# Nanobody substitutions against a Bacteroidota phosphoribosylpyrophosphate synthetase

The target is phosphoribosylpyrophosphate synthetase from Bacteroidota, possibly a single domain of it.

Target sequence: MTLNGYDTLVEASNDLRKRGFTARYELKGNKLENIETHKTYQPEDLQIVEYHRFEGKSNPADSAIIFALEMIGEEEKGTVIMNYSSEVNMDLFAFMDKVRIKPSVSD

Starting nanobody, numbered sequentially along the chain: QVQLQESGGGLVQAGGSLRLSCAVSGITFSDAILYWYRQAPGKQRELVAIIASNGATNYADSAKGRFTISRDNTKNTVYLQMDNLKPEDTAVYYCNALGDGRKYWGQGTQVTVSS

Predicted starting complex, target first:
């Protein structure tokens, strides 16, 4: 896993899309849903390839994590965004905690 | 090399308070996201509280108004202040860290709340 610094969430999202992470996911119930196909995934179906944190120094609502995900056993790749606010979705944090993190590029 | 060590658990009467601590070494603590989880016998582990690297927090509904998560970056320690404890808060409490591209778990500390 590579922890890369992007200046903004938009930059990270755009670069990840260019790198093949084109699906976008949202939590629906206790499963992660591809918002275009409506297919759902359990944590065991996924792995985190990398993630990037952004801190909103002037506005806490700008604080977020973007996760780059691979589907185990399929070619689908995509992203999910977790915002930091007093209204942060605890279920999404709990879901992502169950998703394994792919080892970094170290041998 | 990475260590998460919880402390502060124990037996307490209902209505009482406990402060849990989790000392973290071997990662860049100031960049980490810290979590407290708990697991009661026969139940799945549940997220109780989260504190992000920028200090933003959130809580499970069962903890709101009674529990406070905090962090001290000079001591590499995350805390869970638990007030007005109830028997249903009885569980093993675990700290967890997301940092340096990895997730780390502590061994847990037992909290027992008697009536």
């Amino acid at each position: 896993m590579t922890l890369n610094g992007y200046d903004t969430l938009v930059e990270a999202s755009n670069d990840l899309r260019k790198r093949g992470f084109t699906a976008r996911y949202e939590l629906k119930g206790n499963k992660l849903e591809n918002i275009e196909t409506h297919k759902t995934y359990q944590p065991e179906d996924l792995q985190i390839v990398e993630y990037h944190r952004f801190e909103g120094k002037s506005n806490p609502a700008d604080s977020a994590i973007i996760f780059a995900l691979e589907m185990i056993g399929e070619e689908e790749k995509g992203t999910v965004i977790m915002n930091y606010s007093s209204e942060v979705n605890m279920d999404l944090f709990a879901f992502m905690d169950k998703v394994r993190i792919k080892p970094s590029v170290s041998d | 090399q990475v260590q998460l060590q919880e402390s502060g658990g124990g037996l307490v009467q209902a209505g009482g308070s406990l402060r849990l601590s989790c000392a973290v070494s071997g990662i860049t603590f100031s960049d980490a996201i810290l979590y407290w989880y708990r697991q009661a016998p026969g139940k799945q582990r549940e997220l109780v509280a989260i504190i992000a690297s920028n200090g933003a927090t959130n809580y499970a509904d069962s903890a709101k108004g009674r529990f406070t998560i905090s962090r001290d970056n000079t001591k590499n320690t995350v805390y869970l202040q638990m007030d007005n404890l109830k028997p249903e808060d009885t569980a093993v409490y675990y700290c967890n860290a997301l940092g340096d591209g990895r997730k780390y778990w502590g061994q847990g500390t037992q909290v027992t709340v008697s009536s």

Every structure and binding effect described here is predicted by computation rather than measured in the laboratory.

## 1. Y59V

Y59V is favored by the calculation over the starting design and becomes the reference. This CDR2 position only grazes target M90, whether as tyrosine or valine. The gains appear nearby, where binder S53 hydrogen-bonds to target Y84 and binder N54 to that residue's backbone. The benefit may therefore be indirect, through how the loop sits.

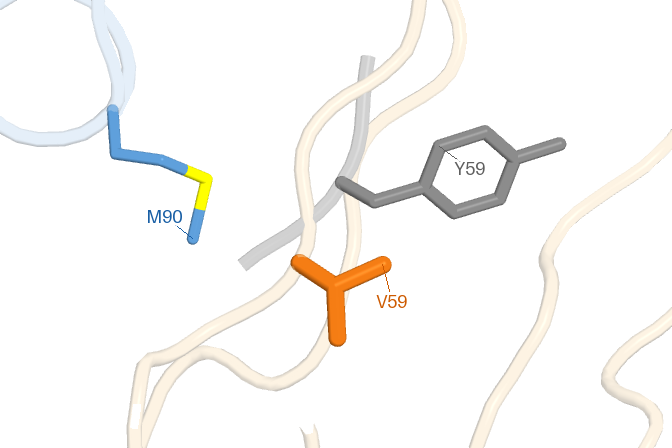
Y59V near target M90, with the old side chain gray, the new one orange and target residues blue. The close-ups each come from a single predicted structure, whose polar contacts are dashed; a bond that most other predictions lack is treated as absent in the text.

## 2. G99E

The calculation strongly disfavors G99E and finds no reliable binding mode. G99, in CDR3, has only marginal contact with target Y51, so lost contacts explain little. The loop may need glycine's backbone freedom, or lack room for a side chain here.

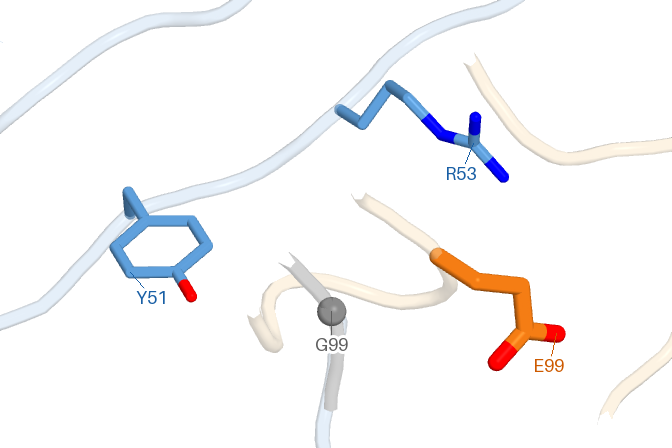
G99E with target Y51 and R53.

## 3. I50F and R102Y

Together, I50F and R102Y are heavily disfavored, leaving the nanobody's placement uncertain. In the reference, I50 of CDR2 packs against target V88, M90 and F93, while R102 of CDR3 forms a salt bridge with target D107. The mutant enlarges a hydrophobic contact residue and removes a paired charge, and either could be costly.

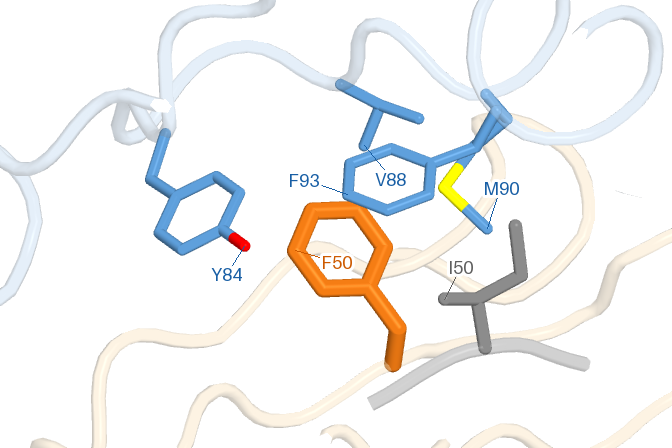
I50F with target Y84, V88, M90 and F93.

## 4. I50F

On its own, I50F is also strongly disfavored, with no dependable pose. It is thus enough to account for the previous result, leaving the effect of R102Y unknown. Phenylalanine is hydrophobic, but its rigid ring probably cannot fit where the branched isoleucine meets target V88, M90 and F93.

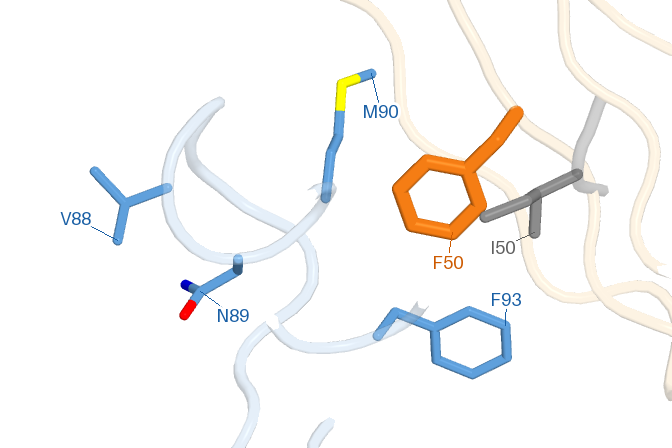
I50F with target V88, N89, M90 and F93.

## 5. I50W

I50W is disfavored by a wide margin and gives no convincing complex. The indole is larger still than a phenyl ring. Since target M90 and F93 lie on a helix, the surface that accommodates isoleucine may have little freedom to make way.

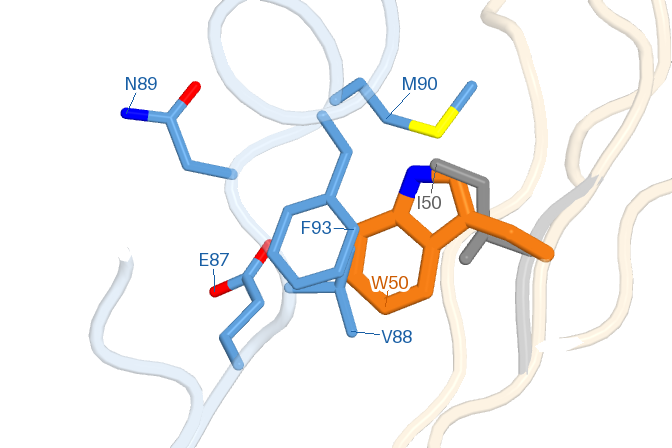
I50W laid onto the reference pose, with target E87, V88, N89, M90 and F93.

## 6. I50Y and G101M

The calculation strongly disfavors I50Y with G101M and cannot place the nanobody reliably. Tyrosine brings another ring to the hydrophobic patch around target M90, which makes it the likelier culprit. G101, in CDR3, hydrogen-bonds through its backbone to target Y51 in the reference. Methionine could in principle keep that bond, but its effect is not isolated.

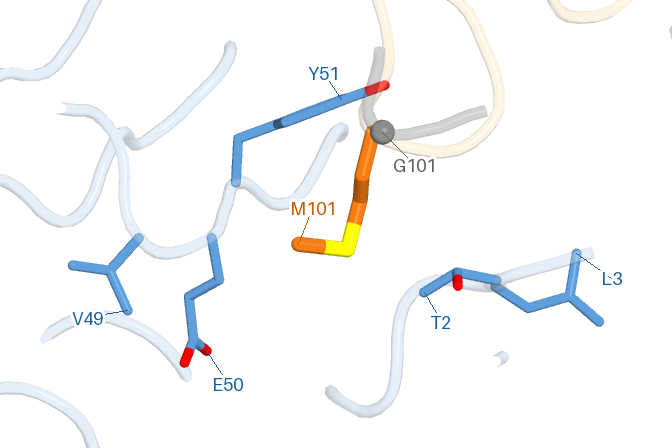
G101M with target T2, L3, V49, E50 and Y51.

## 7. T57V and G99N

Pairing T57V with G99N is sharply disfavored, and the pose becomes uncertain. Both original residues are peripheral: T57 in CDR2 brushes target V88, and G99 brushes target Y51. Valine roughly preserves threonine's shape, so suspicion falls on again replacing the glycine. If that is the cause, even an uncharged side chain is a problem at 99.

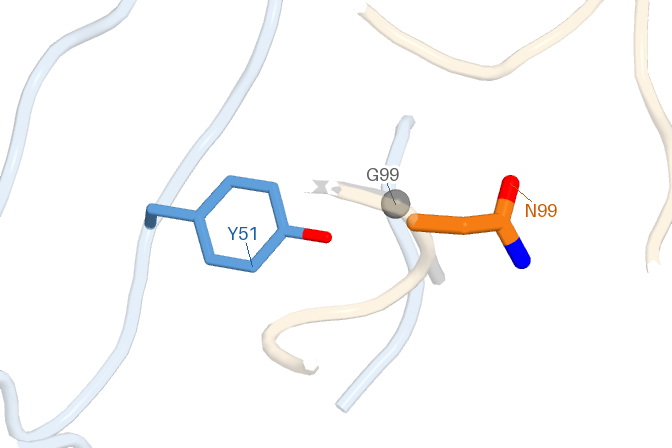
G99N beside target Y51.

## 8. N58E

N58E is strongly disfavored by the calculation, with no trustworthy pose. In CDR2, N58 hydrogen-bonds to the backbone of target V88 and lies against V88 and M90. Glutamate is longer and cannot donate a side-chain hydrogen bond, and it would bring a charge to a largely nonpolar spot. A shorter, neutral donor seems a better match.

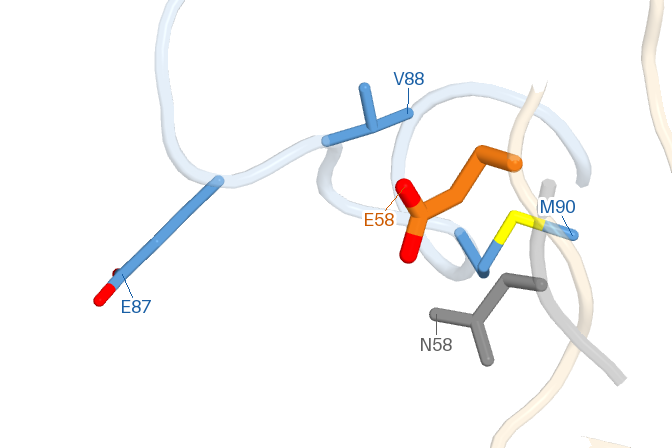
N58E with target E87, V88 and M90.

## 9. G101I

The calculation is essentially indifferent to G101I, so the reference stands. The isoleucine keeps the backbone hydrogen bond to target Y51 and adds packing against target M1, while binder Y35 gains a hydrogen bond to target D97. However, binder D31 and S53 stop packing against target R53, and the D31 salt bridge to it is lost. Gains and losses may cancel, but this position evidently has room for a side chain.

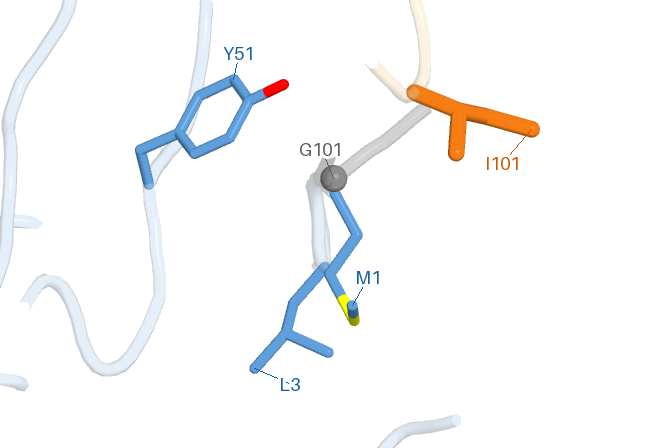
G101I with target M1, L3 and Y51.

## 10. I50G

Removing the side chain with I50G is heavily disfavored and yields no reliable complex. Glycine cannot supply isoleucine's packing against target V88, M90 and F93, and it may also loosen the binder's strand. Taken with the aromatic mutants, this suggests a space that needs filling but is easily overfilled.

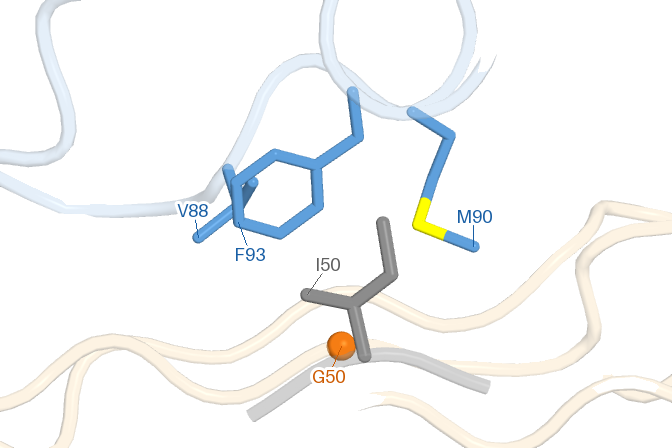
I50G with target V88, M90 and F93.

## 11. Y35F

Y35F is disfavored by the calculation. In CDR1, Y35 rests against target F93 and D97, whereas phenylalanine keeps only F93. Binder D31 loses its packing and salt bridge with target R53, and binder I33 trades target F93 for R53. A new salt bridge from binder K103 to target D97 does not make up the difference. The hydroxyl seems to help seat the ring where a nonpolar surface meets an acidic one.

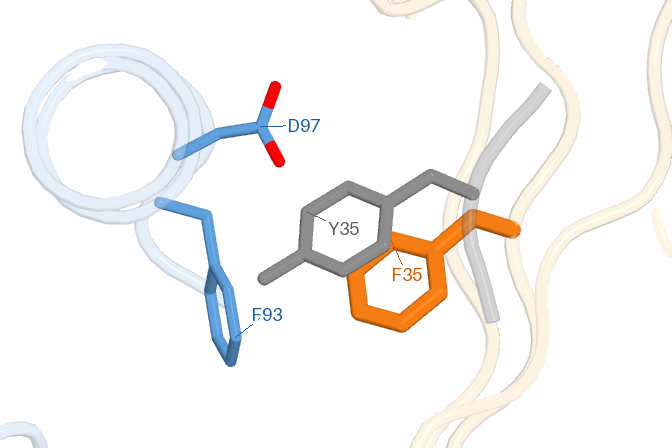
Y35F with target F93 and D97.

## 12. N54F and G101A

Combined, N54F and G101A are strongly disfavored, and no binding mode is well supported. N54 in CDR2 hydrogen-bonds to the backbones of target P60 and Y84 and leans on Y84. Phenylalanine has no polar side-chain group to offer these loops. Because 101 accepts isoleucine with its bond to target Y51 intact, N54F is the more plausible cause, though it is not tested alone.

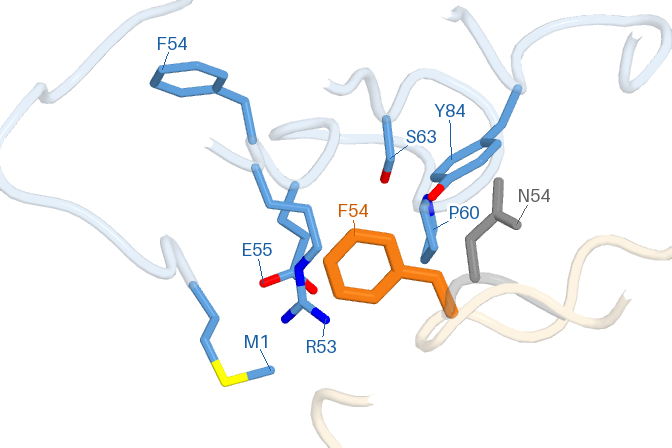
N54F with target M1, R53, F54, E55, P60, S63 and Y84.

## 13. L98Y

The calculation disfavors L98Y by a large margin, leaving the pose in doubt. L98, in CDR3, packs against Y51 on a target strand. Tyrosine is longer, more rigid and polar at its tip, and probably fits this close hydrophobic contact poorly.

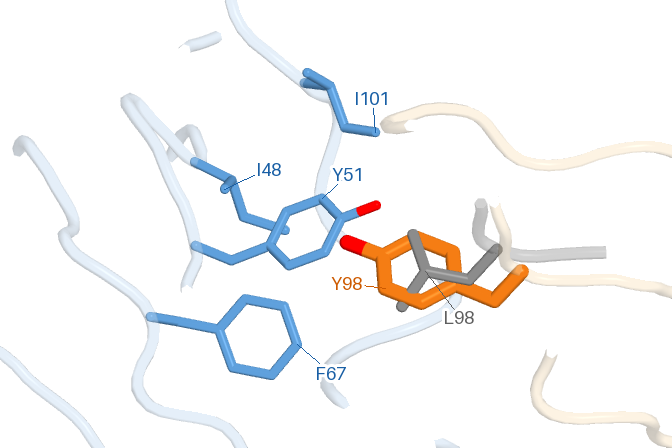
L98Y with target I48, Y51, F67 and I101.

## 14. N96R

N96R is strongly favored by the calculation and becomes the new reference. At the base of CDR3, asparagine scarcely reaches target D97. Arginine packs against it, forms a salt bridge with its carboxylate and hydrogen-bonds to its backbone. Binder K103 gains a salt bridge to D97 as well. A long, positive side chain appears to supply both the reach and the charge that this acidic helix residue can use.

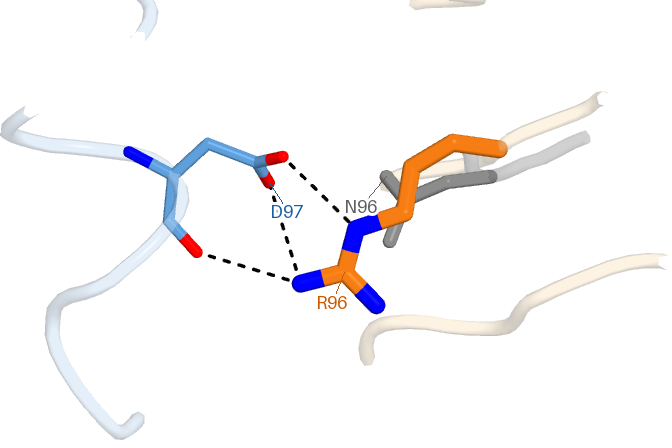
N96R beside target D97.

## 15. Y35N and I50A

Relative to the R96 reference, Y35N with I50A is disfavored. Position 35 gives up its contact with target D97 and touches F93 instead. At 50, isoleucine spans target Y84, M90 and F93 in this reference, but alanine retains only F93. Both substitutions shrink side chains facing the helix, so thinner packing is a reasonable explanation, although their shares cannot be separated.

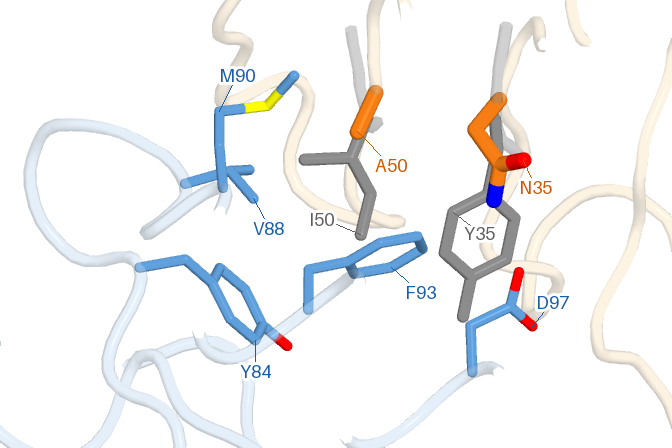
I50A and Y35N with target Y84, V88, M90, F93 and D97.

## 16. N54H and T57V

N54H with T57V is neither favored nor disfavored, and the reference is kept. Histidine preserves the packing that N54 now makes against target E55 but loses the hydrogen bond to target S63. Valine, like threonine, only skims target Y84. A polar ring thus seems acceptable at 54, and the tolerance of T57V here adds to the suspicion that G99N drove the earlier loss.

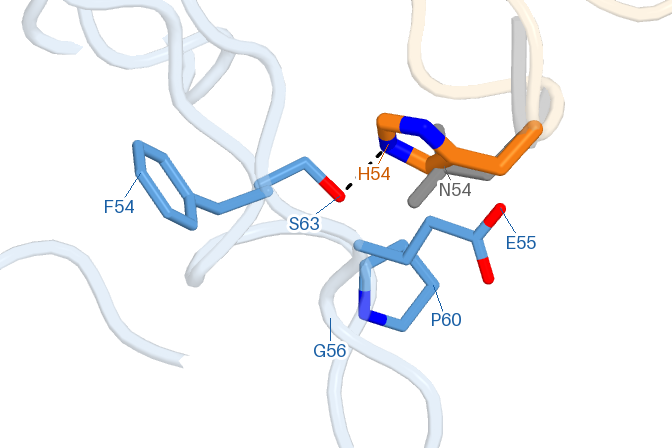
N54H with target F54, E55, G56, P60 and S63.

## 17. T57S and N58S

The calculation favors T57S with N58S, and both are carried into the reference. Where T57 had only a glancing contact with target Y84, S57 makes a backbone-to-backbone hydrogen bond with target S86. N58 in the outgoing reference simply packs against target M90, and S58 keeps that contact while restoring a hydrogen bond to the backbone of target V88. The salt bridge from binder K103 to target D97 is lost. Smaller side chains may let CDR2 settle closer to the target loop, but neither serine can be credited alone.

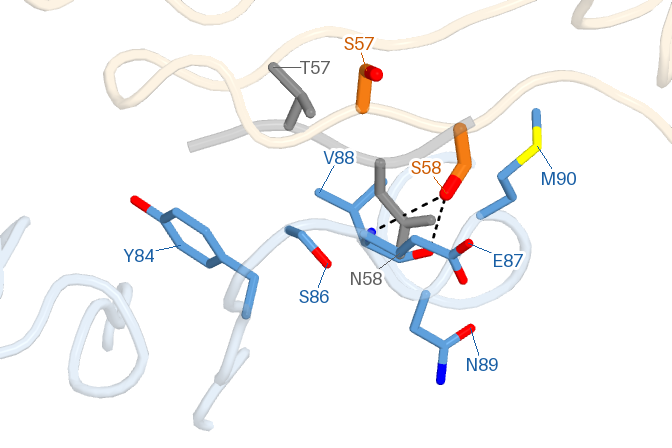
N58S and T57S with target Y84, S86, E87, V88, N89 and M90.

## 18. Y35E

Y35E is strongly disfavored by the calculation. Tyrosine's packing against target D97 gives way to a carboxylate close to that aspartate, and binder R96 stops packing against D97 too. Like-charge repulsion probably compounds the loss of the ring, consistent with the milder penalty for neutral phenylalanine.

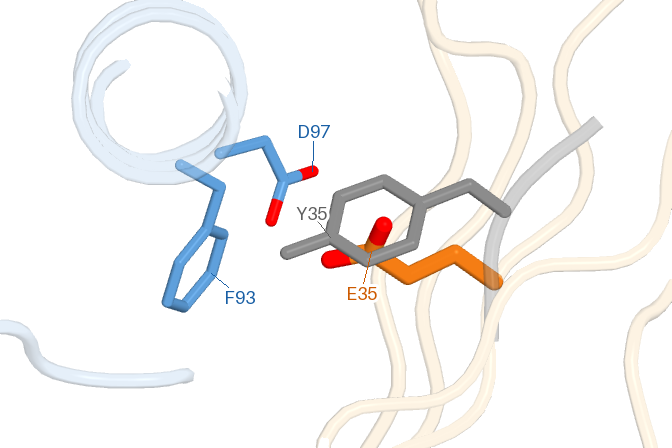
Y35E with target F93 and D97.

## What the target wants from a binder

The best design carries Y59V, N96R, T57S and N58S. It is strongly favored over the start, and its interface is predicted with confidence.

Final sequence: QVQLQESGGGLVQAGGSLRLSCAVSGITFSDAILYWYRQAPGKQRELVAIIASNGASSVADSAKGRFTISRDNTKNTVYLQMDNLKPEDTAVYYCRALGDGRKYWGQGTQVTVSS

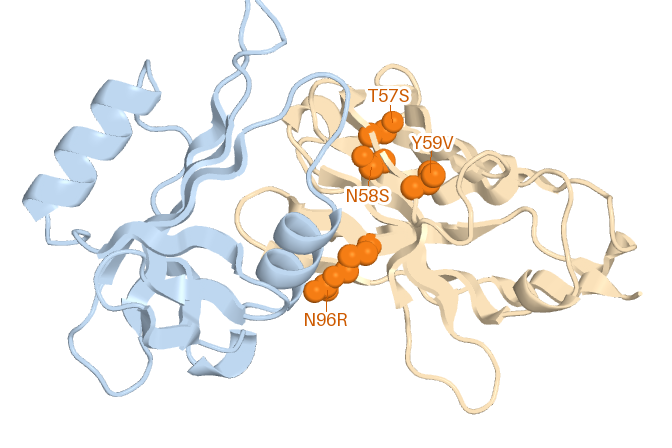
The final complex, with the target pale blue, the binder pale orange and side chains that differ from the start as orange spheres.

Around target D97, the predictions favor positive charge and tyrosines. Arginine at binder 96 gives the largest gain, alongside Y35 packing and a hydrogen bond from framework Y37. Binder K103 bonds to the backbones of target M96, D97 and V99. Position 35 does best as tyrosine, and an acid there is particularly disfavored.

On the hydrophobic surfaces, the predictions favor medium-sized aliphatic side chains. Binder I50 covers target V88, M90 and F93, flanked by L47 and I33, while L98 meets target Y51 and F67. Avoid aromatics at 50, tyrosine at 98, and trimming 50 down to glycine or probably alanine.

Along the target loop from Y84 to V88, the favored combination is serines at binder 57 and 58, which bond to the target backbone, with valine at 59. Avoid glutamate at 58. Position 54 is probably best kept polar, next to S53, which hydrogen-bonds to target R53 and E55.

In CDR3, the predictions favor keeping G99, whereas 101 bonds to target Y51 through its backbone and tolerates isoleucine. Salt bridges from binder D31 to target R53 and from binder R102 to target D107 complete the modelled interface, although neither is tested by a substitution of its own.